# Substitutions in an antibody Fv against a bacterial YjdM domain protein

The target is a bacterial protein, Protein YjdM C-terminal domain-containing protein.

Target sequence: MAVVDVNGVELQSGDNIVVIKDLKLKGSKNSVKQGTKAKIRLTKNENEVECKLDKLGTVVLKTEFIRKA

Starting Fv, numbered sequentially along each chain: VH: EVQLLESGGGLVQPGGSLRLSCAASGFTFSRYPMSWVRQAPGKGLEWVSSIFPGPGSIYYADSVKGRFTISRDNSKNTLYLQMNSLRAEDTAVYYCARQAVISRSGKTTQVVWGQGTTVTVSS VL: QAVLTQPASLSASPGASASLTCTLRSGINVGDYWIYWYQQKPGSPPQYLLRYDSESLKQQGSGVPSRFSGSKDASANAGILLISGLQSEDEADYYCMIILDLAEVFGGGTKLTVL

In silico complex, binder last:
Amino acid sequence: MAVVDVNGVELQSGDNIVVIKDLKLKGSKNSVKQGTKAKIRLTKNENEVECKLDKLGTVVLKTEFIRKA
Amino acid sequence: EVQLLESGGGLVQPGGSLRLSCAASGFTFSRYPMSWVRQAPGKGLEWVSSIFPGPGSIYYADSVKGRFTISRDNSKNTLYLQMNSLRAEDTAVYYCARQAVISRSGKTTQVVWGQGTTVTVSS
Amino acid sequence: QAVLTQPASLSASPGASASLTCTLRSGINVGDYWIYWYQQKPGSPPQYLLRYDSESLKQQGSGVPSRFSGSKDASANAGILLISGLQSEDEADYYCMIILDLAEVFGGGTKLTVL
Repeated sequence: MAVVDVNGVELQSGDNIVVIKDLKLKGSKNSVKQGTKAKIRLTKNENEVECKLDKLGTVVLKTEFIRKA
Repeated sequence: EVQLLESGGGLVQPGGSLRLSCAASGFTFSRYPMSWVRQAPGKGLEWVSSIFPGPGSIYYADSVKGRFTISRDNSKNTLYLQMNSLRAEDTAVYYCARQAVISRSGKTTQVVWGQGTTVTVSS
Repeated sequence: QAVLTQPASLSASPGASASLTCTLRSGINVGDYWIYWYQQKPGSPPQYLLRYDSESLKQQGSGVPSRFSGSKDASANAGILLISGLQSEDEADYYCMIILDLAEVFGGGTKLTVL
């Protein structure tokens, strides 16, 4: 099944996305702000993506929290 | 043919409860975000709740938080809306809707609406 | 200020064009959102027409005539539904919607009259 963003747009590794909601990271005081841009990599879990963010390292985002740029 | 069929509407007193169902057919139900949208008589469309694939991916309008619960049973291809503590302002036609997919590698699909089920909250 | 503002009504002649606007609140940039459009006739459920993000990212609903099209006016901060070659059956209520913070936010709707 396709991995899709909040609008149902299919995602692929290497796509650029925008975070659509302020998100808190578990076990951290850090957050991901709405409007953050990142390049993603698909995982085995079709409901999430990985991306590397400055100062946060590799994070996993639920696909409903992102839109394809 | 994709079809969504709502049921469970009716007349209920304030403070009462109703459970709405949306029977889905013609698509892989478990893979699509689903929504409830309502329309009060003579008024516009108001989003109520959405459920996305995956655990804990459930969202509500502020006006219904704590009173309404959206759920899905993938084995029955059915979306539900449990409505508790009903108020007169909840009177509306309730529609279920399926989100669209734009695919680069598979079938592109469109947004689909059901026919609606009417809820009347009146004493 | 409402998140999405649509004019309450619009009239146009058969064969002409109608341009229906969906203006986003100040602080919410139209460039960041897919604009969804729905048609609703009296006594019927809403029907999906189309959605638009850009010319490379858009979707026409199945069976929706090509005379219906979407666009954005960045200077007005608005989504636009253009209906060309107006026909009497285009008389309906038209709603726009965006997904904002995981909520589906609808405009108030525009009643289009074809005279």

Every structure and every change in binding described here is predicted by calculation, and none has been measured.

## Heavy S57Q

With the starting Fv as the template, what happens when heavy S57 in CDR-H2 becomes glutamine? The candidate is predicted to bind much more weakly. The serine hydrogen-bonds to target E64. Glutamine can donate a hydrogen bond too, but may be too long for this spot. That is only an inference, since the candidate cannot be placed reliably on the target. The template stays.

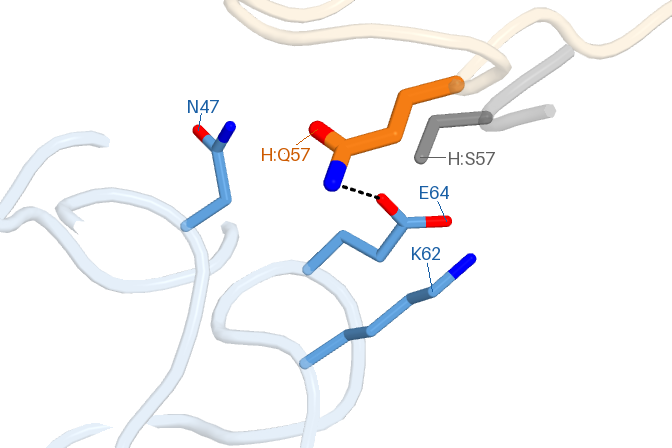
Heavy S57Q near target N47, K62 and E64, with the old side chain gray, the new one orange and the target's residues blue. Each close-up shows one of several predicted models, with close polar atoms joined by dashes; a bond that most other predictions lack is treated as absent in the text.

## Light R51H and I99Y

How does the Fv fare with histidine at light R51 and tyrosine at light I99? The calculation strongly disfavors the pair, and neither is kept. Light R51, a framework residue, hydrogen-bonds to the backbone of target N7, while light I99 in CDR-L3 grazes target V6 and N7. Histidine may fall short, or tyrosine may crowd that target loop, but there is no dependable model of this complex to consult.

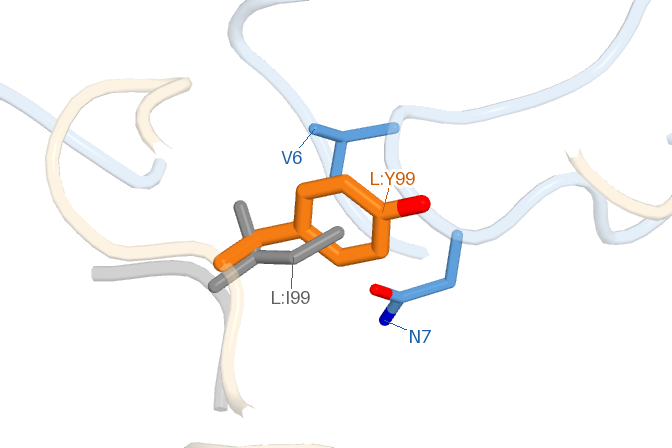
Light I99Y beside target V6 and N7.

## Heavy F52I and R104L

What if heavy F52 becomes isoleucine and heavy R104 becomes leucine? Predicted binding is far weaker, so the template stands. Heavy F52 in CDR-H2 rests against target V6 and E64. Heavy R104 in CDR-H3 lies along target Q12, forms a salt bridge with D15 and bonds to E10 through its own backbone. Losing the ring, the charge or both could matter, though how the candidate sits is uncertain.

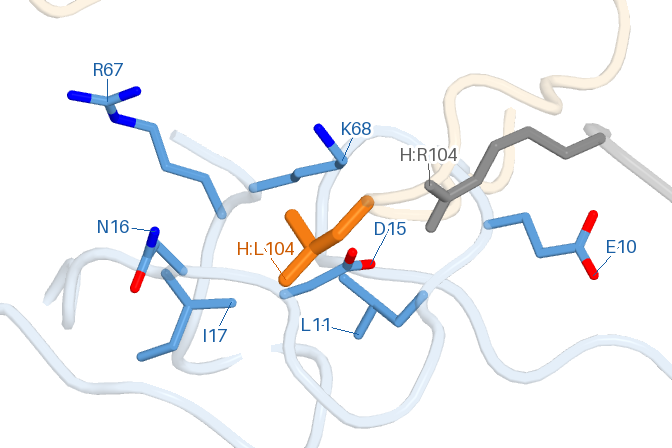
Heavy R104L, laid onto the template's pose, among target residues including E10, D15 and K68.

## Light D101E and E104Q

Do two conservative substitutions in CDR-L3, light D101E and E104Q, make a difference? Yes, the candidate is predicted to bind more tightly, and it becomes the template. Light D101 leans on target K21 and forms a salt bridge with it; the longer glutamate keeps the contact without the bridge. Light position 104 loses a negative charge but has no lasting contact with the target in either form. These contacts do not explain the gain, and neither substitution can be credited alone.

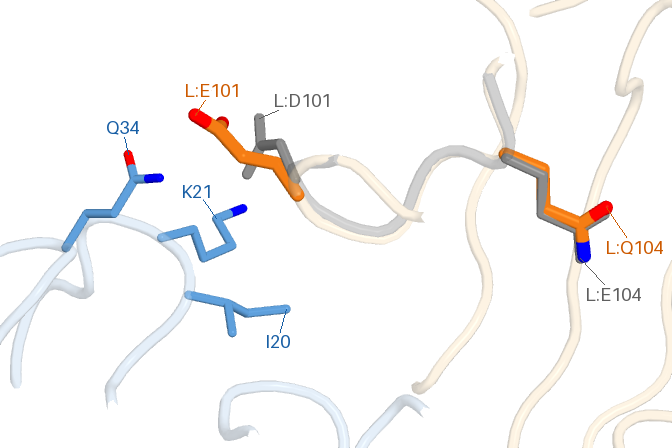
Light D101E and E104Q with target I20, K21 and Q34.

## Heavy R104N

What does a short, neutral asparagine do in place of heavy R104? Predicted binding is about the same, and the template keeps arginine. The backbone hydrogen bond to target E10 survives, while the contacts with target Q12 and K68 and the salt bridge to D15 disappear. Arginine also holds its positive charge near that of target K68, so relief from repulsion may offset the losses. This casts suspicion on heavy F52I in the earlier pair, although leucine need not behave like asparagine.

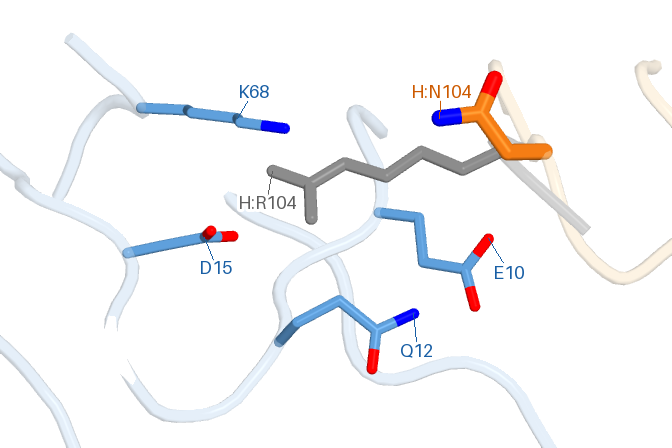
Heavy R104N with target E10, Q12, D15 and K68.

## Heavy F52L and Y59G

What follows when heavy F52 becomes leucine and heavy Y59 becomes glycine? The candidate is heavily disfavored by the calculation and is set aside. Leucine still meets target E64 but no longer V6, and glycine gives up the tyrosine's packing and hydrogen bond with target E64. Elsewhere, heavy P55 loses its backbone bond to target K62 and light L102 its contact with target F65, though light D53 gains a salt bridge to target R67. The two rings plausibly support this whole patch, in shares that cannot be separated here.

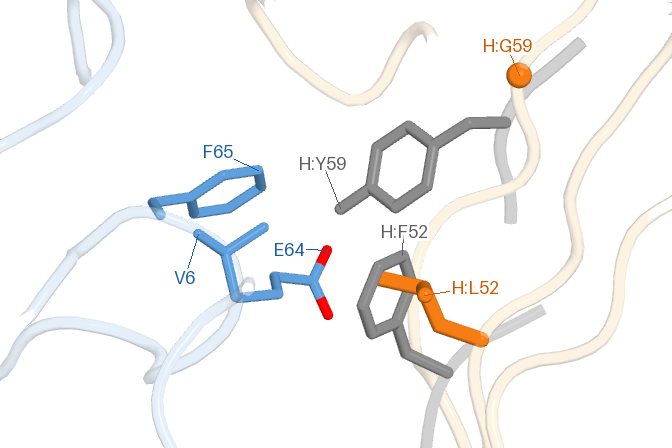
Heavy F52L and Y59G with target V6, E64 and F65.

## Heavy S105W

How does tryptophan compare with serine at heavy S105 in CDR-H3? The candidate is predicted to bind more weakly, so serine stays. In this template the serine only brushes target E10, and tryptophan merely skims E10 and Q12. A large ring seems to gain little beside these polar residues, but such faint contacts leave the cause of the loss open.

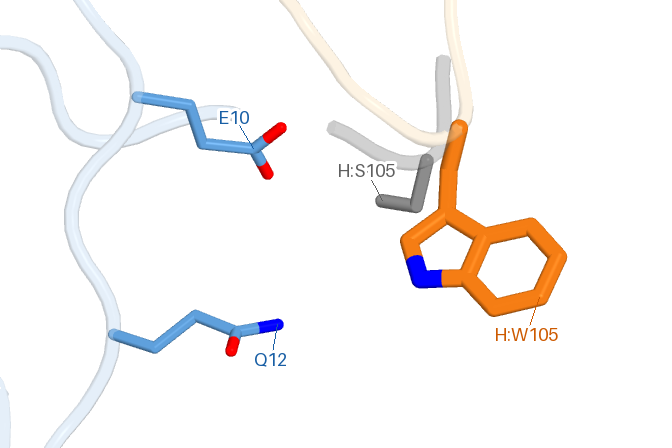
Heavy S105W beside target E10 and Q12.

## Heavy G56Y and light W34M

What comes of pairing tyrosine at heavy G56 with methionine at light W34? The calculation favors this candidate, and both substitutions enter the template. Heavy position 56 makes only glancing contact with target K62, before and after. In CDR-L1, the tryptophan covers target N7 and V9; methionine keeps N7, while light L57 now settles against target V9. A slimmer, flexible side chain may let this target loop nestle differently, but the tyrosine could contribute as well.

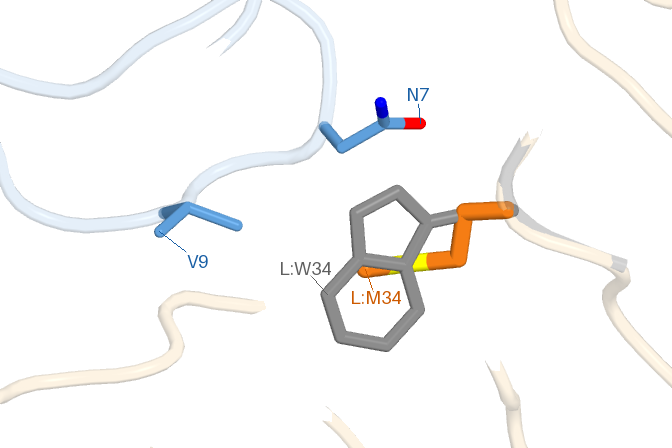
Light W34M with target N7 and V9.

## Heavy Q99T

Does it matter whether heavy Q99 in CDR-H3 becomes threonine? The calculation finds little to choose between them, and glutamine is retained. It lightly touches target V6 and N7, whereas the shorter threonine makes no persistent contact. That touch appears to be worth little in this template.

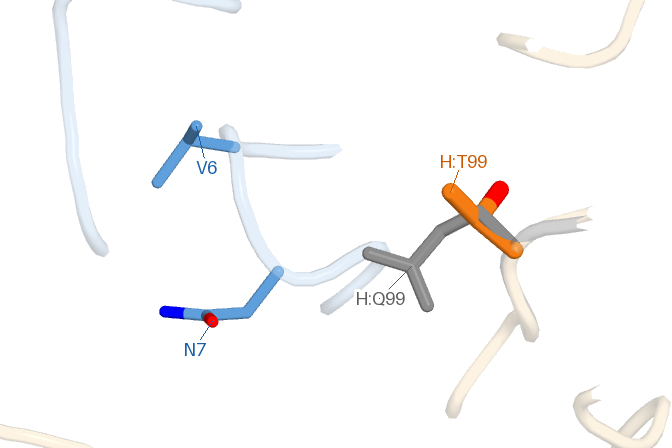
Heavy Q99T near target V6 and N7.

## Heavy G54N and light D32Q

What is the effect of two amides, asparagine at heavy G54 and glutamine at light D32? The candidate is disfavored by the calculation and is not carried forward. Heavy position 54 stays at the fringe of target N47, but neighboring heavy P55 loses its backbone bond to target K62. Light Q32 keeps the aspartate's packing and backbone bond with target R67, yet trades the salt bridge for a hydrogen bond. Either the lost charge pairing or the loss of glycine's flexibility could be responsible.

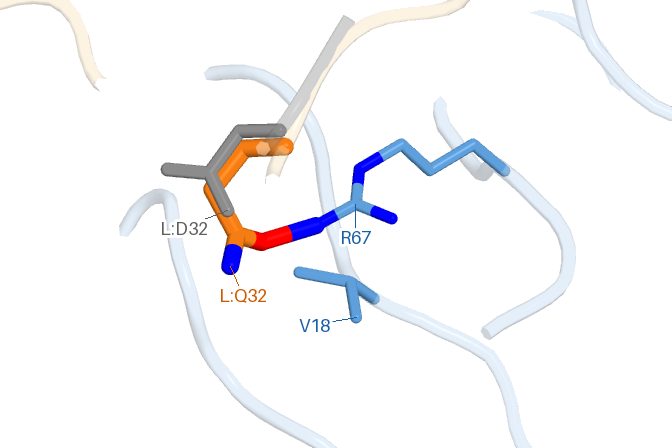
Light D32Q with target V18 and R67.

## Light L102F

How does phenylalanine serve in place of light L102? The candidate is predicted to bind much more weakly, and leucine stays. Leucine fits against target I20, E64 and F65. Phenylalanine keeps target F65 and picks up K21, but lets go of I20 and E64. Both side chains are hydrophobic, so this single substitution suggests that shape counts: a flat ring apparently cannot sit where the branched leucine does.

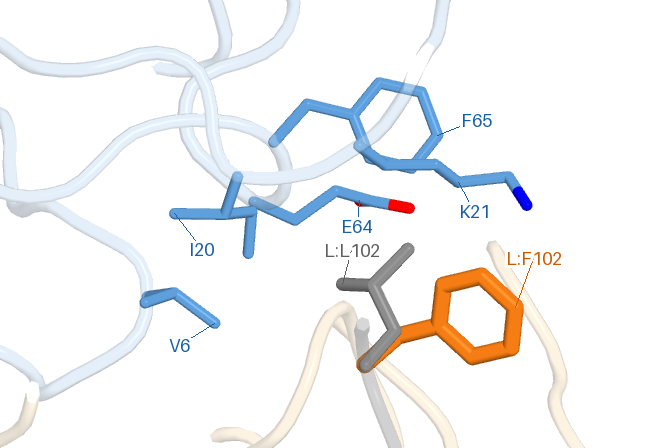
Light L102F among target V6, I20, K21, E64 and F65.

## Heavy S103N and light Y36H

Which way does binding move with asparagine at heavy S103 and histidine at light Y36? It is predicted to be far weaker, leaving the template unchanged. The serine's hydrogen bond to target E10 gives way to simple packing. Histidine, like tyrosine, bonds to target N7; nearby, heavy Q99 gains a bond to the backbone of target V6, and light I99 closes on target N7. The missing serine bond may be costly, or the shorter histidine may draw the target loop into a poorer fit.

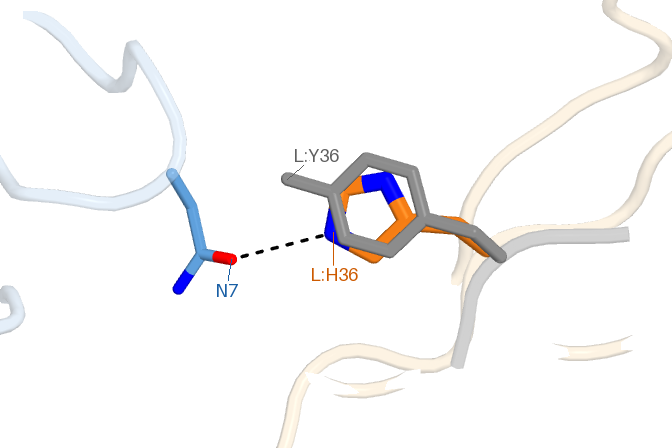
Light Y36H beside target N7.

## Light I99S and L102S

What if light I99 and L102 both become serine? The calculation strongly disfavors the candidate, so neither is adopted. Light position 99 remains in marginal contact with target V6 and N7. Light S102 hydrogen-bonds to the backbone of target E64 but loses the leucine's packing with target I20, E64 and F65. Light Y36 also gains a bond to the backbone of target N7. The new polar contacts probably cannot repay the lost hydrophobic fit, which agrees with light L102F.

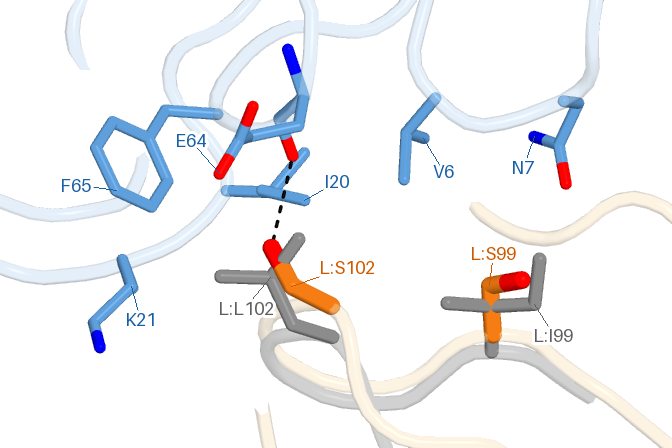
Light I99S and L102S with target V6, N7, I20, K21, E64 and F65.

## Heavy F52H and R104H

How do histidines fare at heavy F52 and R104? Much weaker binding is predicted, and the template holds. No trustworthy arrangement of the complex emerges, so the new contacts are unknown. Histidine is smaller and more polar than phenylalanine and may suit target V6 poorly; being mostly neutral, it is also unlikely to replace arginine's bridge to target D15. Since heavy position 104 tolerates asparagine, heavy F52H is the likelier cause, though it is not tested alone.

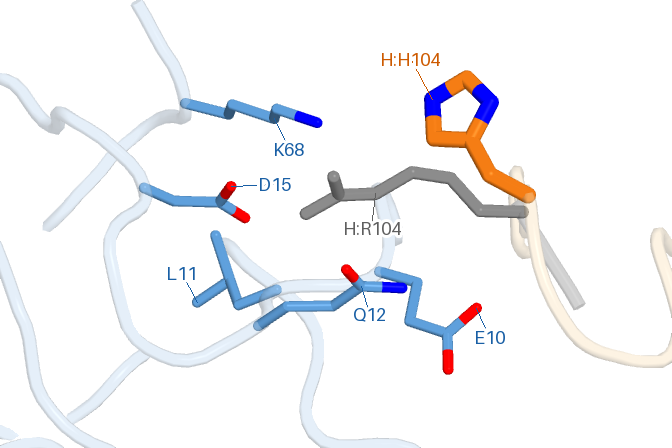
Heavy R104H with target E10, L11, Q12, D15 and K68.

## Heavy G54Y and I102R

What do tyrosine at heavy G54 and arginine at heavy I102 bring? The candidate is predicted to bind far more weakly and is dropped. Heavy I102 pairs its backbone with those of target G8 and E10 and rests its side chain on V9. Arginine gains a salt bridge to target E10 but loses the backbone pairing there and the V9 contact. Heavy S103 and R104 lose their bonds to target E10 too.

Heavy Y54, meanwhile, gains a backbone bond to target N47 as heavy P55 loses its own to target K62. A new salt bridge seems poor compensation for a disturbed hydrogen-bond network, though either substitution may contribute.

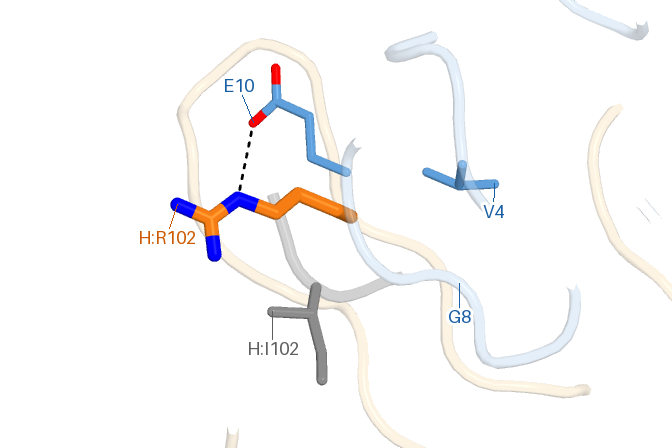
Heavy I102R with target V4, G8 and E10, the template laid onto the candidate's pose.

## Heavy S105K and light Y36H

What happens when light Y36H is combined with lysine at heavy S105? This pair is strongly disfavored by the calculation, and neither is kept. In the current template, heavy S105 bonds to target E10 through both backbone and side chain; lysine hardly reaches it, despite the opposite charge. Light H36 again bonds to target N7, with light I99 pressing in. Both candidates carrying this histidine also lose a serine's bonding to target E10, so the two explanations remain entangled.

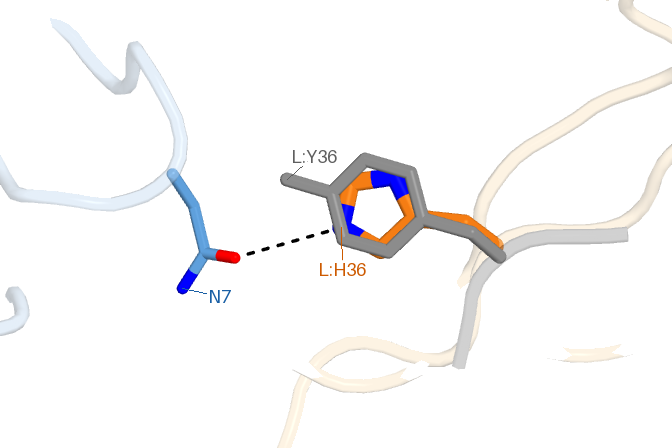
Light Y36H next to target N7.

## Heavy A100G

What does removing a methyl group do, as heavy A100 becomes glycine? The candidate is predicted to bind more tightly and becomes the template. Either residue only grazes target N7 and G8, but with glycine, neighboring heavy Q99 comes to rest against target N7. The extra room or backbone freedom may let CDR-H3 fit this target loop more closely.

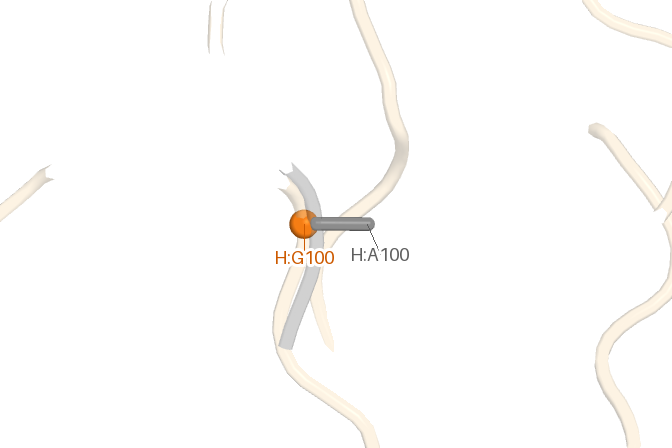
Heavy A100G, with no target residue near enough to be drawn.

## Heavy G56Y and A100G with light W34M, D101E and E104Q

Which candidate leads the series? It is the one carrying these five substitutions, which has a confidently modelled interface and is predicted to bind much more tightly than the starting Fv.

Final sequence: VH: EVQLLESGGGLVQPGGSLRLSCAASGFTFSRYPMSWVRQAPGKGLEWVSSIFPGPYSIYYADSVKGRFTISRDNSKNTLYLQMNSLRAEDTAVYYCARQGVISRSGKTTQVVWGQGTTVTVSS VL: QAVLTQPASLSASPGASASLTCTLRSGINVGDYMIYWYQQKPGSPPQYLLRYDSESLKQQGSGVPSRFSGSKDASANAGILLISGLQSEDEADYYCMIILELAQVFGGGTKLTVL

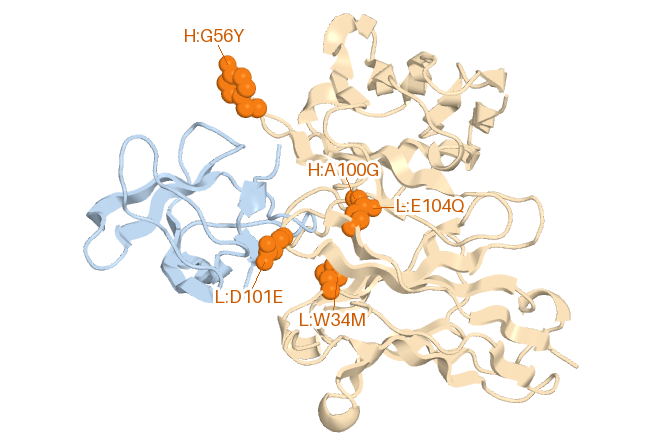
The whole final complex, with the target pale blue, the binder pale orange and the side chains that differ from the start as orange spheres.

What, then, does this target want from a binder? Along its loop from V6 to E10, the predictions favor a close fit and hydrogen bonds. Heavy I102 supplies backbone pairing and a hydrophobic partner for target V9, small serines at heavy 103 and 105 engage target E10, and glycine is preferred to alanine at heavy 100. Light Y36 and R51 bond to target N7, with light M34 alongside.

Around target E64 and F65, the favored candidates keep aromatic heavy F52 and Y59, a short hydroxyl at heavy S57 and a branched hydrophobic side chain at light L102. They also keep acidic light D32 opposite target R67, and heavy R31, never varied here, opposite target E46. Heavy positions 99 and 104 appear more forgiving.

The predictions argue against glutamine at heavy 57, phenylalanine at light 102 and tryptophan at heavy 105, each tested alone. Less directly, the paired substitutions warn against removing the CDR-H2 aromatics, or giving up hydrophobic fit and backbone pairing for a new polar contact.